Researcher: A tyrosine sits in a helical patch of the target, among phenylalanines and small alanines. The protein is a 14-3-3 domain-containing protein from Rodentolepis nana, possibly just one domain of it, and the binder is a nanobody.

The target sequence is: MRYQSEVDTTNEEFKEKAREAYNEASSVASEVLSATNPVRLGLALNHSVFLYEIADDHKAACDMAHATLQEAVANLSETKKEGQPEVCIILQLLRDNLSIWSTDSVEDE

The starting nanobody is: DVQLVESGGGSVQAGGSLRLSCAASGKTFLINTMGWFRQAPGKEREGVAAGFPIVDAFYYADSVKGRFTVSLDNAENTVYLQMNSLKPEDTALYYCAARRPGGFLGLNPDDADYWGQGTQVTVSS

Predicted structure:
Amino acid sequence: MRYQSEVDTTNEEFKEKAREAYNEASSVASEVLSATNPVRLGLALNHSVFLYEIADDHKAACDMAHATLQEAVANLSETKKEGQPEVCIILQLLRDNLSIWSTDSVEDE
Amino acid sequence: DVQLVESGGGSVQAGGSLRLSCAASGKTFLINTMGWFRQAPGKEREGVAAGFPIVDAFYYADSVKGRFTVSLDNAENTVYLQMNSLKPEDTALYYCAARRPGGFLGLNPDDADYWGQGTQVTVSS
Repeated sequence: MRYQSEVDTTNEEFKEKAREAYNEASSVASEVLSATNPVRLGLALNHSVFLYEIADDHKAACDMAHATLQEAVANLSETKKEGQPEVCIILQLLRDNLSIWSTDSVEDE
Repeated sequence: DVQLVESGGGSVQAGGSLRLSCAASGKTFLINTMGWFRQAPGKEREGVAAGFPIVDAFYYADSVKGRFTVSLDNAENTVYLQMNSLKPEDTALYYCAARRPGGFLGLNPDDADYWGQGTQVTVSS
């Protein structure tokens, strides 16, 4: 007999490990990287997807994506063109996720 | 544009170890989740490990738990699968796979956006 569904869908150990790793990584990134740094932006994108898809915290996911976008846009004129293609791609992915996630919210009404 | 290339496959005696590599071309910012998958002759492709490479957080199928470990190199473009205590049942073509942001690639191969070509692992008794 196997607990296949328990391992595949609700691995609480994985969820807790990932939550701790994301919290630590995001804290460090905000301390040492600029708001438009592609590594920081990619981490925030991944962290928000984890919150939405795995942690089922849709509000926190949206809040993180929105805050990341707002701060990045506010600092783009100071960043110039360093890493510009990667930055633009990641910002668009954040916008895409927010659009998709608002559609999911409508379906829950 | 992302391409995935596996390497490190080969033949080993039961109880032995192998280390597979998955090298990505392009930038890891287009890879949100990734997984290792395998397909034995006559069987369907099955998930081995999946998770979030950017934070090095992975979970494993029950059949490999405690024997296989995924790790991320500081190079950030290469993910490893360390396979210890290998059994003949682990004989398969091993693939790495990844998914763009907007969803989660777990142990279900249907959710992958990118696939490598595979690397063969053969474990003799």

How do the two meet?

Modeller: The structures and binding effects here are all computed, with no experimental measurement behind them. Numbering runs sequentially along each chain, not by an antibody scheme. That tyrosine is the target's Y22, and the nanobody's CDR2 loop covers it and nearby F14. CDR1 reaches the target's V49, E86, I89 and I90, while CDR3 meets its L45, I54 and L93. Both chains have an I54, so I will say whose I mean. Each nanobody candidate is compared with the baseline, the best design so far.

Researcher: What happens with V55I and A57V in CDR2, together with G102S and F104Y in CDR3?

Modeller: This candidate ranks better and becomes the baseline. I55 keeps the target's A21 and Y22 and adds A18. V57 extends from the target's A18 to F14 and K17. Y104 adds target E53 to its contact with target I54, while S102 stays peripheral. Slightly larger side chains plausibly fill the interface better, but no single mutation can take the credit.

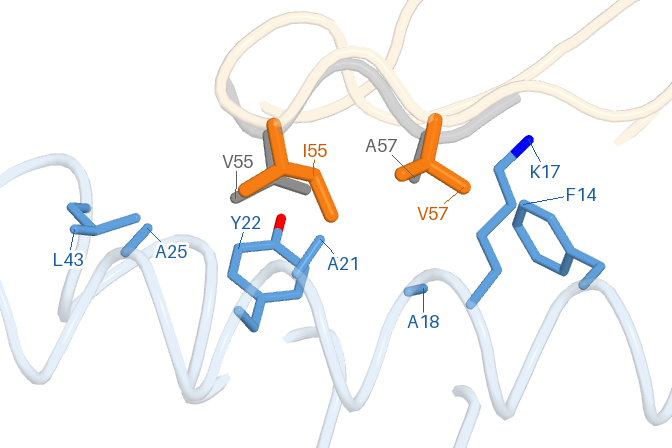
V55I and A57V near target F14, K17, A18, A21 and Y22, with old side chains gray, new ones orange and target residues blue. Only one of the repeated predictions is pictured each time, with dashes for its possible hydrogen bonds; the text counts only contacts that most of the models share.

Researcher: And I54G, I55V, S102G and Y104F together?

Modeller: They bring a large predicted loss, and the complex can no longer be placed reliably. Three mutations restore starting residues. The fourth strips away binder I54's side chain, which lies against the target's Y22, L43 and N46 in the baseline. Losing that cover is a plausible cause, though it is not isolated.

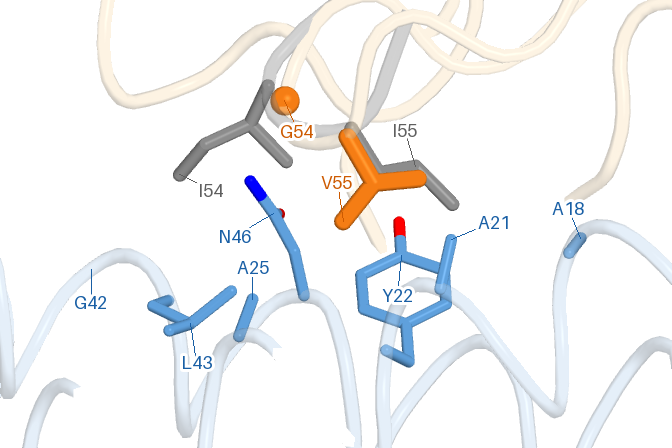
I55V and I54G beside target A18, A21, Y22, L43 and N46.

Researcher: What about I55Y alone?

Modeller: It ranks far worse, with no dependable binding arrangement. Isoleucine fits against the target's A18, A21 and Y22, and I infer that a long aromatic side chain is too much for that shallow surface.

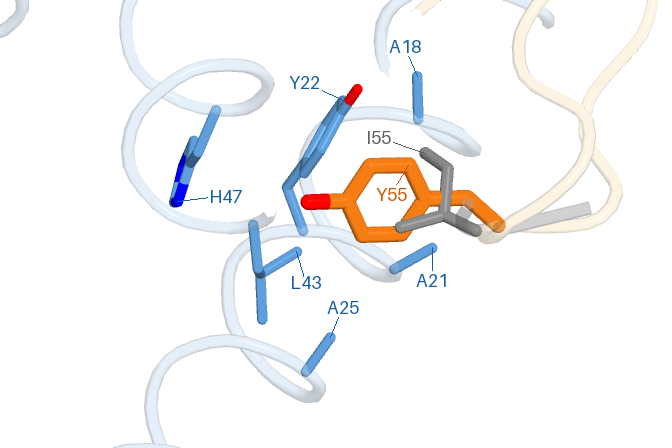
I55Y laid onto the earlier design's pose, near target A18, A21 and Y22.

Researcher: How does I54F in the binder's CDR2 fare?

Modeller: The result is a predicted loss. The phenylalanine keeps the target's L43 and reaches G42, but gives up Y22 and N46. Both side chains are hydrophobic, so shape probably matters: the flat ring does not settle where branched isoleucine does.

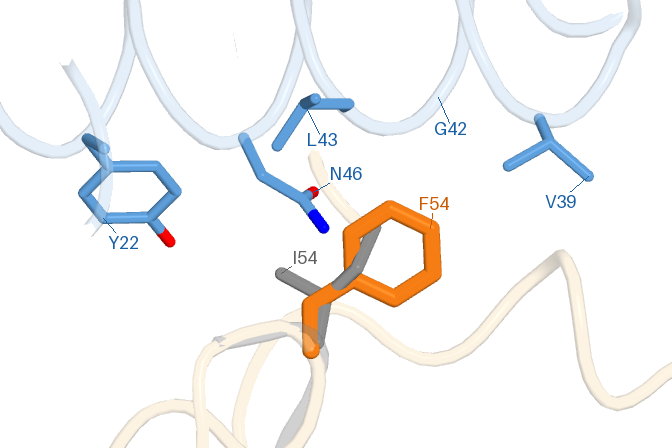
Binder I54F among target Y22, G42, L43 and N46.

Researcher: Suppose F29R in CDR1 comes with I54V, V57I and Y104H.

Modeller: That candidate ranks far worse, and its position on the target is uncertain. In the baseline, F29 rests on the target's E86, I89 and I90. Arginine might suit the glutamate but is a poor substitute against two isoleucines. The other mutations also alter contacting residues, so the blame cannot be assigned.

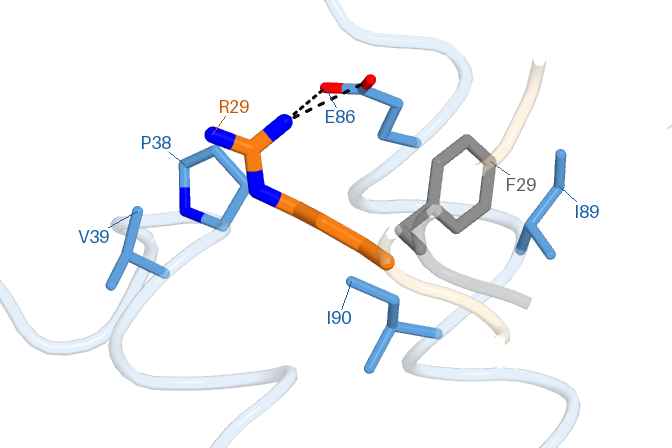
F29R near target E86, I89 and I90.

Researcher: What does I55T do?

Modeller: It ranks worse. Threonine still meets the target's A21 and Y22 but loses A18. It is branched like isoleucine, yet shorter and more polar, which probably makes it a poorer cover for these nonpolar surfaces.

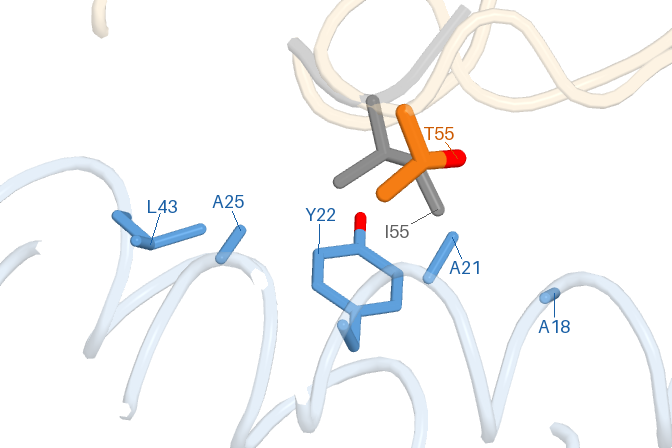
I55T facing target A18, A21 and Y22.

Researcher: And N32G, in CDR1?

Modeller: That gives a large predicted gain and is carried forward as the baseline. The asparagine sits against the target's N46, whereas glycine only grazes it. Reduced contact does not itself explain the gain. Glycine may relieve an awkward fit or allow a backbone shape that suits the loop.

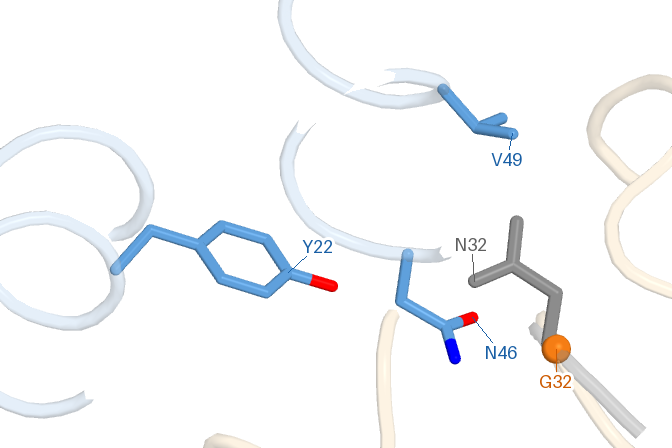
N32G near target Y22, N46 and V49.

Researcher: What comes of F52W in CDR2?

Modeller: A large predicted loss. Phenylalanine nestles among the target's F14, Y22, F50 and I54. Tryptophan keeps those, adds A18 and hydrogen-bonds to Y22. Elsewhere, however, hydrogen bonds disappear between binder K65 and target T10, and between the binder's P101 backbone and target N97. The bigger ring may nudge the whole nanobody out of place, outweighing its local additions.

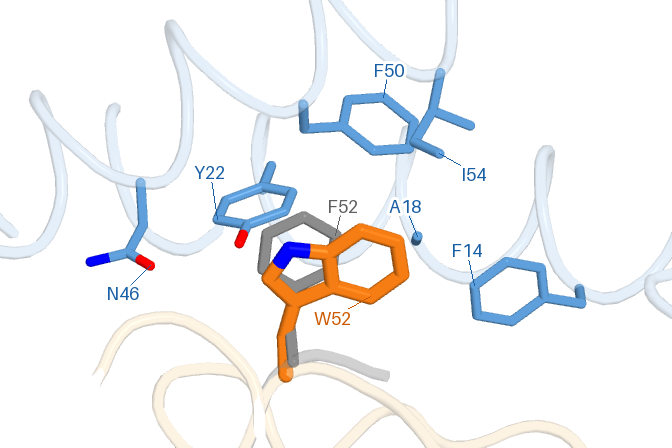
F52W among target F14, A18, Y22, F50 and I54.

Researcher: How does I55P compare?

Modeller: Proline ranks far worse and leaves the docking unresolved. It lacks isoleucine's reach over the target's A18, A21 and Y22, and it constrains the backbone and removes an amide hydrogen. Any of these could upset CDR2.

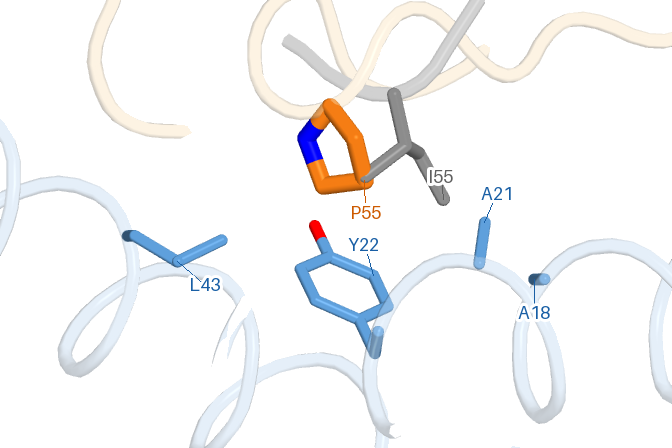
I55P beside target A18, A21 and Y22.

Researcher: What about G32A?

Modeller: One added methyl group brings a large predicted loss, with no trustworthy placement. Glycine only brushes the target's N46, so lost contacts explain little. Size alone is not the answer either, since the larger asparagine allows a defined complex. A backbone preference is possible, as glycine and asparagine both adopt conformations that alanine resists.

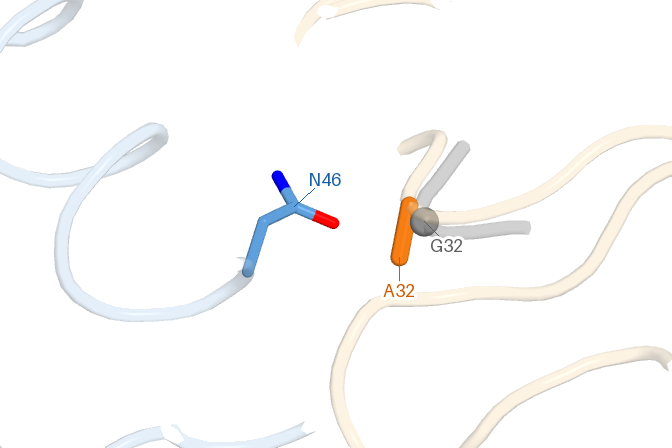
G32A next to target N46.

Researcher: And I54T in the binder?

Modeller: This one ranks worse. Threonine hydrogen-bonds to the target's N46, but isoleucine's snug fit against Y22, L43 and N46 goes, as does the bond from binder K65 to target T10. A new polar contact apparently does not repay the lost hydrophobic surface.

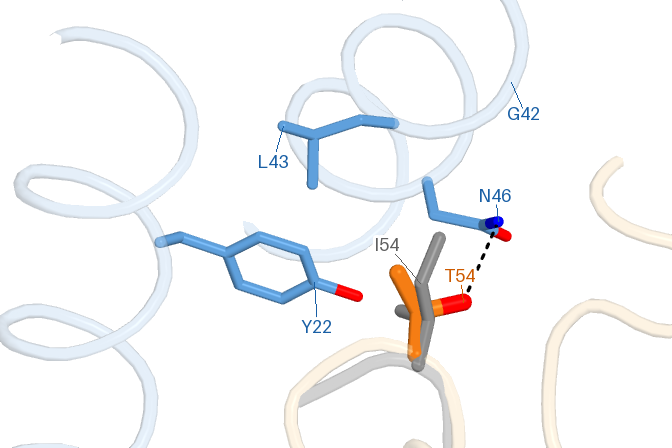
Binder I54T near target Y22, L43 and N46.

Researcher: What is the effect of Y59Q in CDR2?

Modeller: It yields a predicted gain, so Q59 joins the baseline. Tyrosine and glutamine both lie against the target's F14, and the contacts do not explain the difference. A slimmer, flexible side chain may simply sit more easily beside that ring.

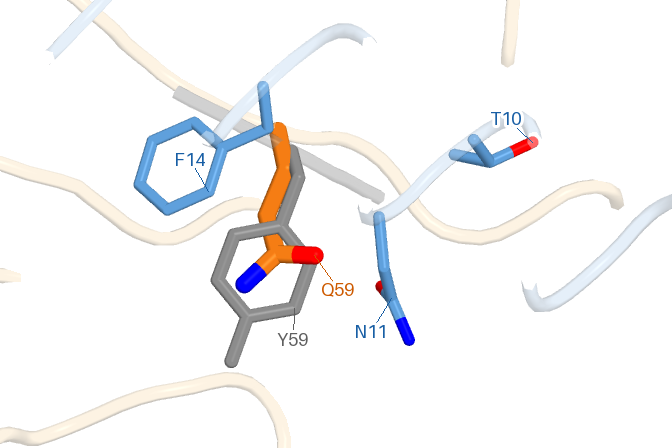
Y59Q beside target T10, N11 and F14.

Researcher: How about P101R in CDR3?

Modeller: It ranks worse. Proline touches the target's L45, and its backbone hydrogen-bonds to N97. Arginine keeps L45 and bonds to the backbone of target G42, while binder S102's backbone takes over the link to N97. Binder D62 also comes close to target D8, pairing two negative charges. That repulsion, or the loss of proline's rigidity, may outweigh the new bonds.

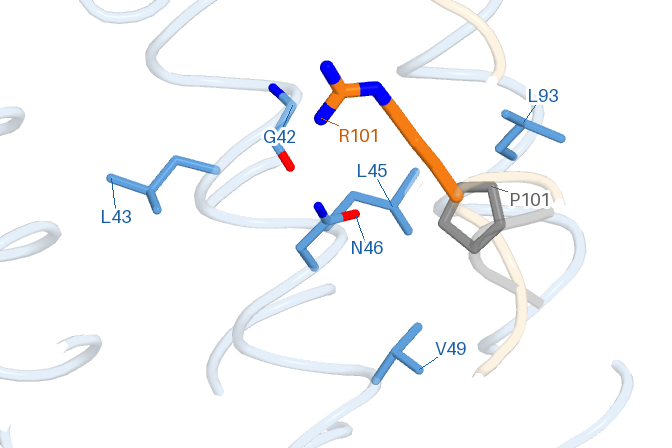
P101R near target G42, L45, N46 and L93.

Researcher: What if G32S, V57P, Q59Y and G103R are combined?

Modeller: The prediction is a large loss, and the nanobody sits differently on the target. S32 has no lasting contact, while P57 and Y59 keep their predecessors' partners. R103 meets the target's N97 and I100, whereas glycine skims V49 and E53. The candidate undoes two earlier gains, which may contribute, but the four effects cannot be separated.

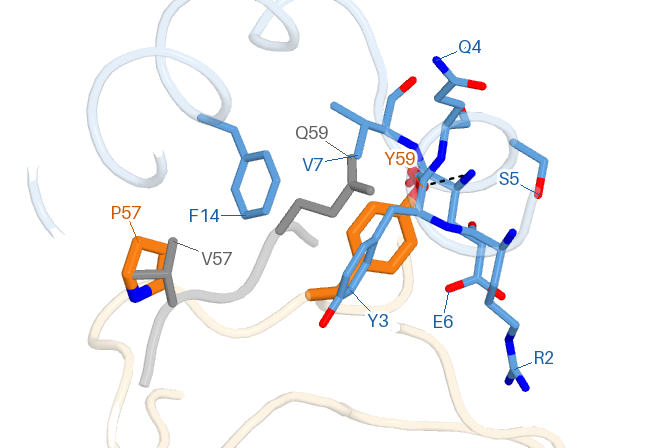
V57P and Q59Y with target residues R2 through V7 and F14.

Researcher: Where does L30F, in CDR1, land?

Modeller: It ranks far worse. Leucine makes only glancing contact with the target's I89 and L93, and phenylalanine holds no consistent contact at all. So small a change in contacts hardly explains the outcome, though the ring might disturb the loop that carries F29.

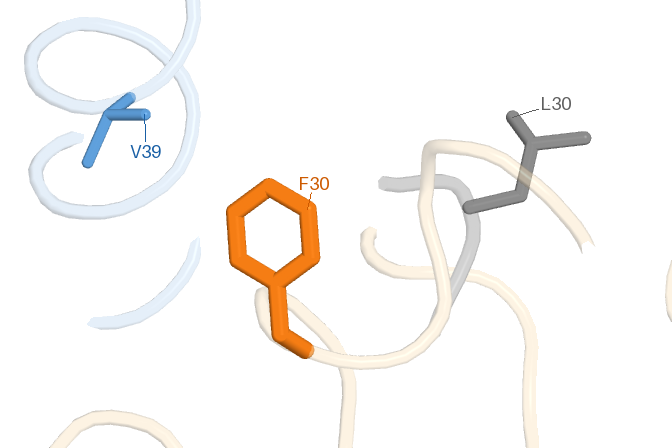
L30F near target V39, with the old binder laid onto the new pose.

Researcher: And F52L?

Modeller: Leucine brings a large predicted loss. It retains the target's Y22 but lets go of F14, F50 and I54. The binder also loses its P101 backbone bond to target N97 and Y104's contact with target E53. With tryptophan also ranking far worse, this aromatic pocket seems matched to phenylalanine's size and shape.

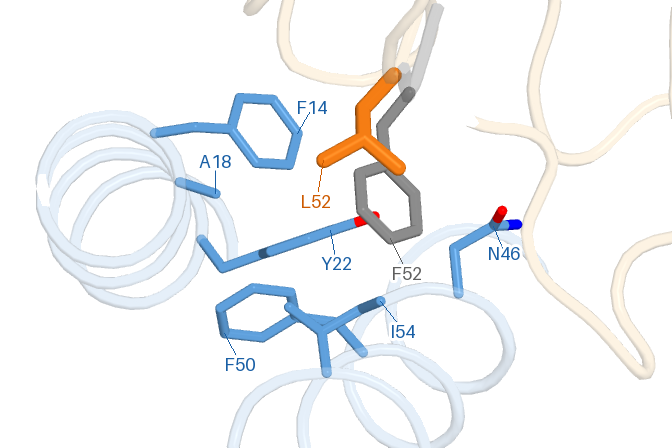
F52L among target F14, Y22, F50 and I54.

Researcher: What does G103N do in CDR3?

Modeller: The candidate ranks worse. Glycine lightly touches the target's V49 and E53, and asparagine presses more fully against E53. The contacts give no clear reason for the loss, but the loop may benefit from glycine's flexibility.

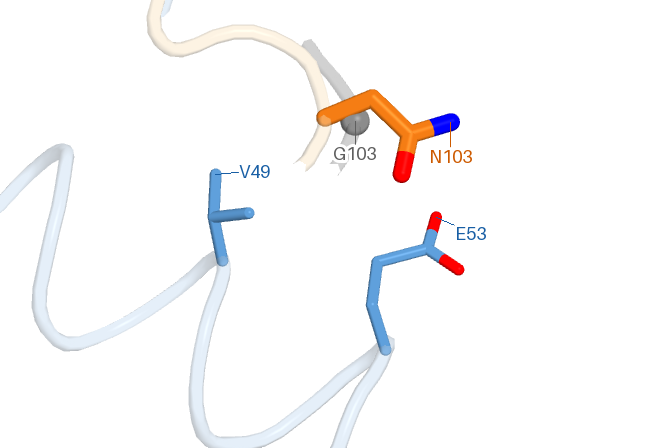
G103N beside target V49 and E53.

Researcher: And T33S in CDR1?

Modeller: Its rank is essentially unchanged, and the baseline keeps T33. Neither threonine nor serine stays in contact with the target, which fits a conservative swap having little effect.

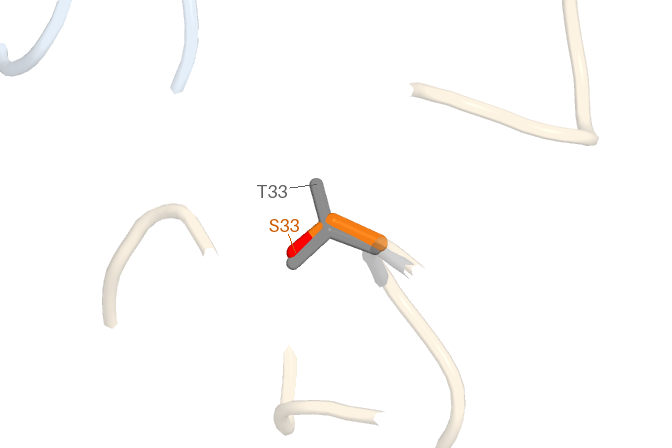
T33S, with no target residue close enough to be drawn.

Researcher: Which design comes out best overall?

Modeller: The one carrying N32G, V55I, A57V, Y59Q, G102S and F104Y. It ranks far better than the start and its modelled interface is confident, although whether it really binds is unknown.

Its sequence is: DVQLVESGGGSVQAGGSLRLSCAASGKTFLIGTMGWFRQAPGKEREGVAAGFPIIDVFQYADSVKGRFTVSLDNAENTVYLQMNSLKPEDTALYYCAARRPSGYLGLNPDDADYWGQGTQVTVSS

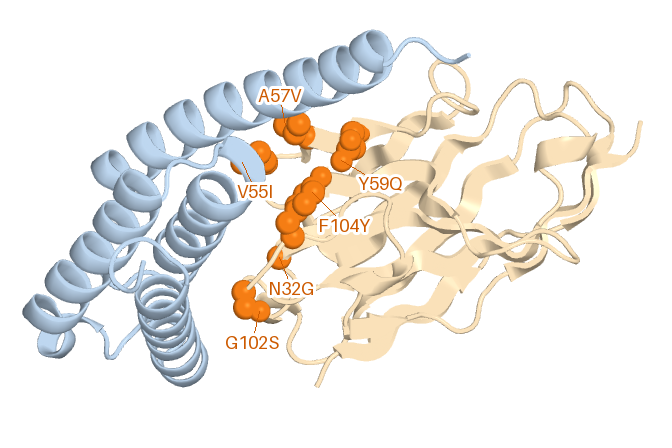
The whole final complex, with the target pale blue, the binder pale orange and side chains that differ from the start as orange spheres.

Researcher: So what does this target want from a binder?

Modeller: The predictions favor a closely fitted hydrophobic CDR2 around the target's F14 and Y22. That means phenylalanine at binder position 52 in the aromatic pocket, isoleucine at 54 against target Y22, L43 and N46, and isoleucine at 55 over target A18, A21 and Y22. Beside target F14, glutamine at 59 is preferred to tyrosine.

Binder F29 covers target E86 and I89, and P101 meets target L45 while its backbone bonds to N97. Binder V57 and Y104 add coverage, though their individual worth is not isolated. In the loops, the predictions favor glycine at 32 and 103 and leucine at 30, despite their faint contacts.

They disfavor a larger or smaller residue at 52, aromatic rings or threonine at 54 and 55, proline at 55, and alanine at 32. They also weigh against trading a good fit for a new hydrogen bond, since F52W, I54T and P101R each make one and still rank worse.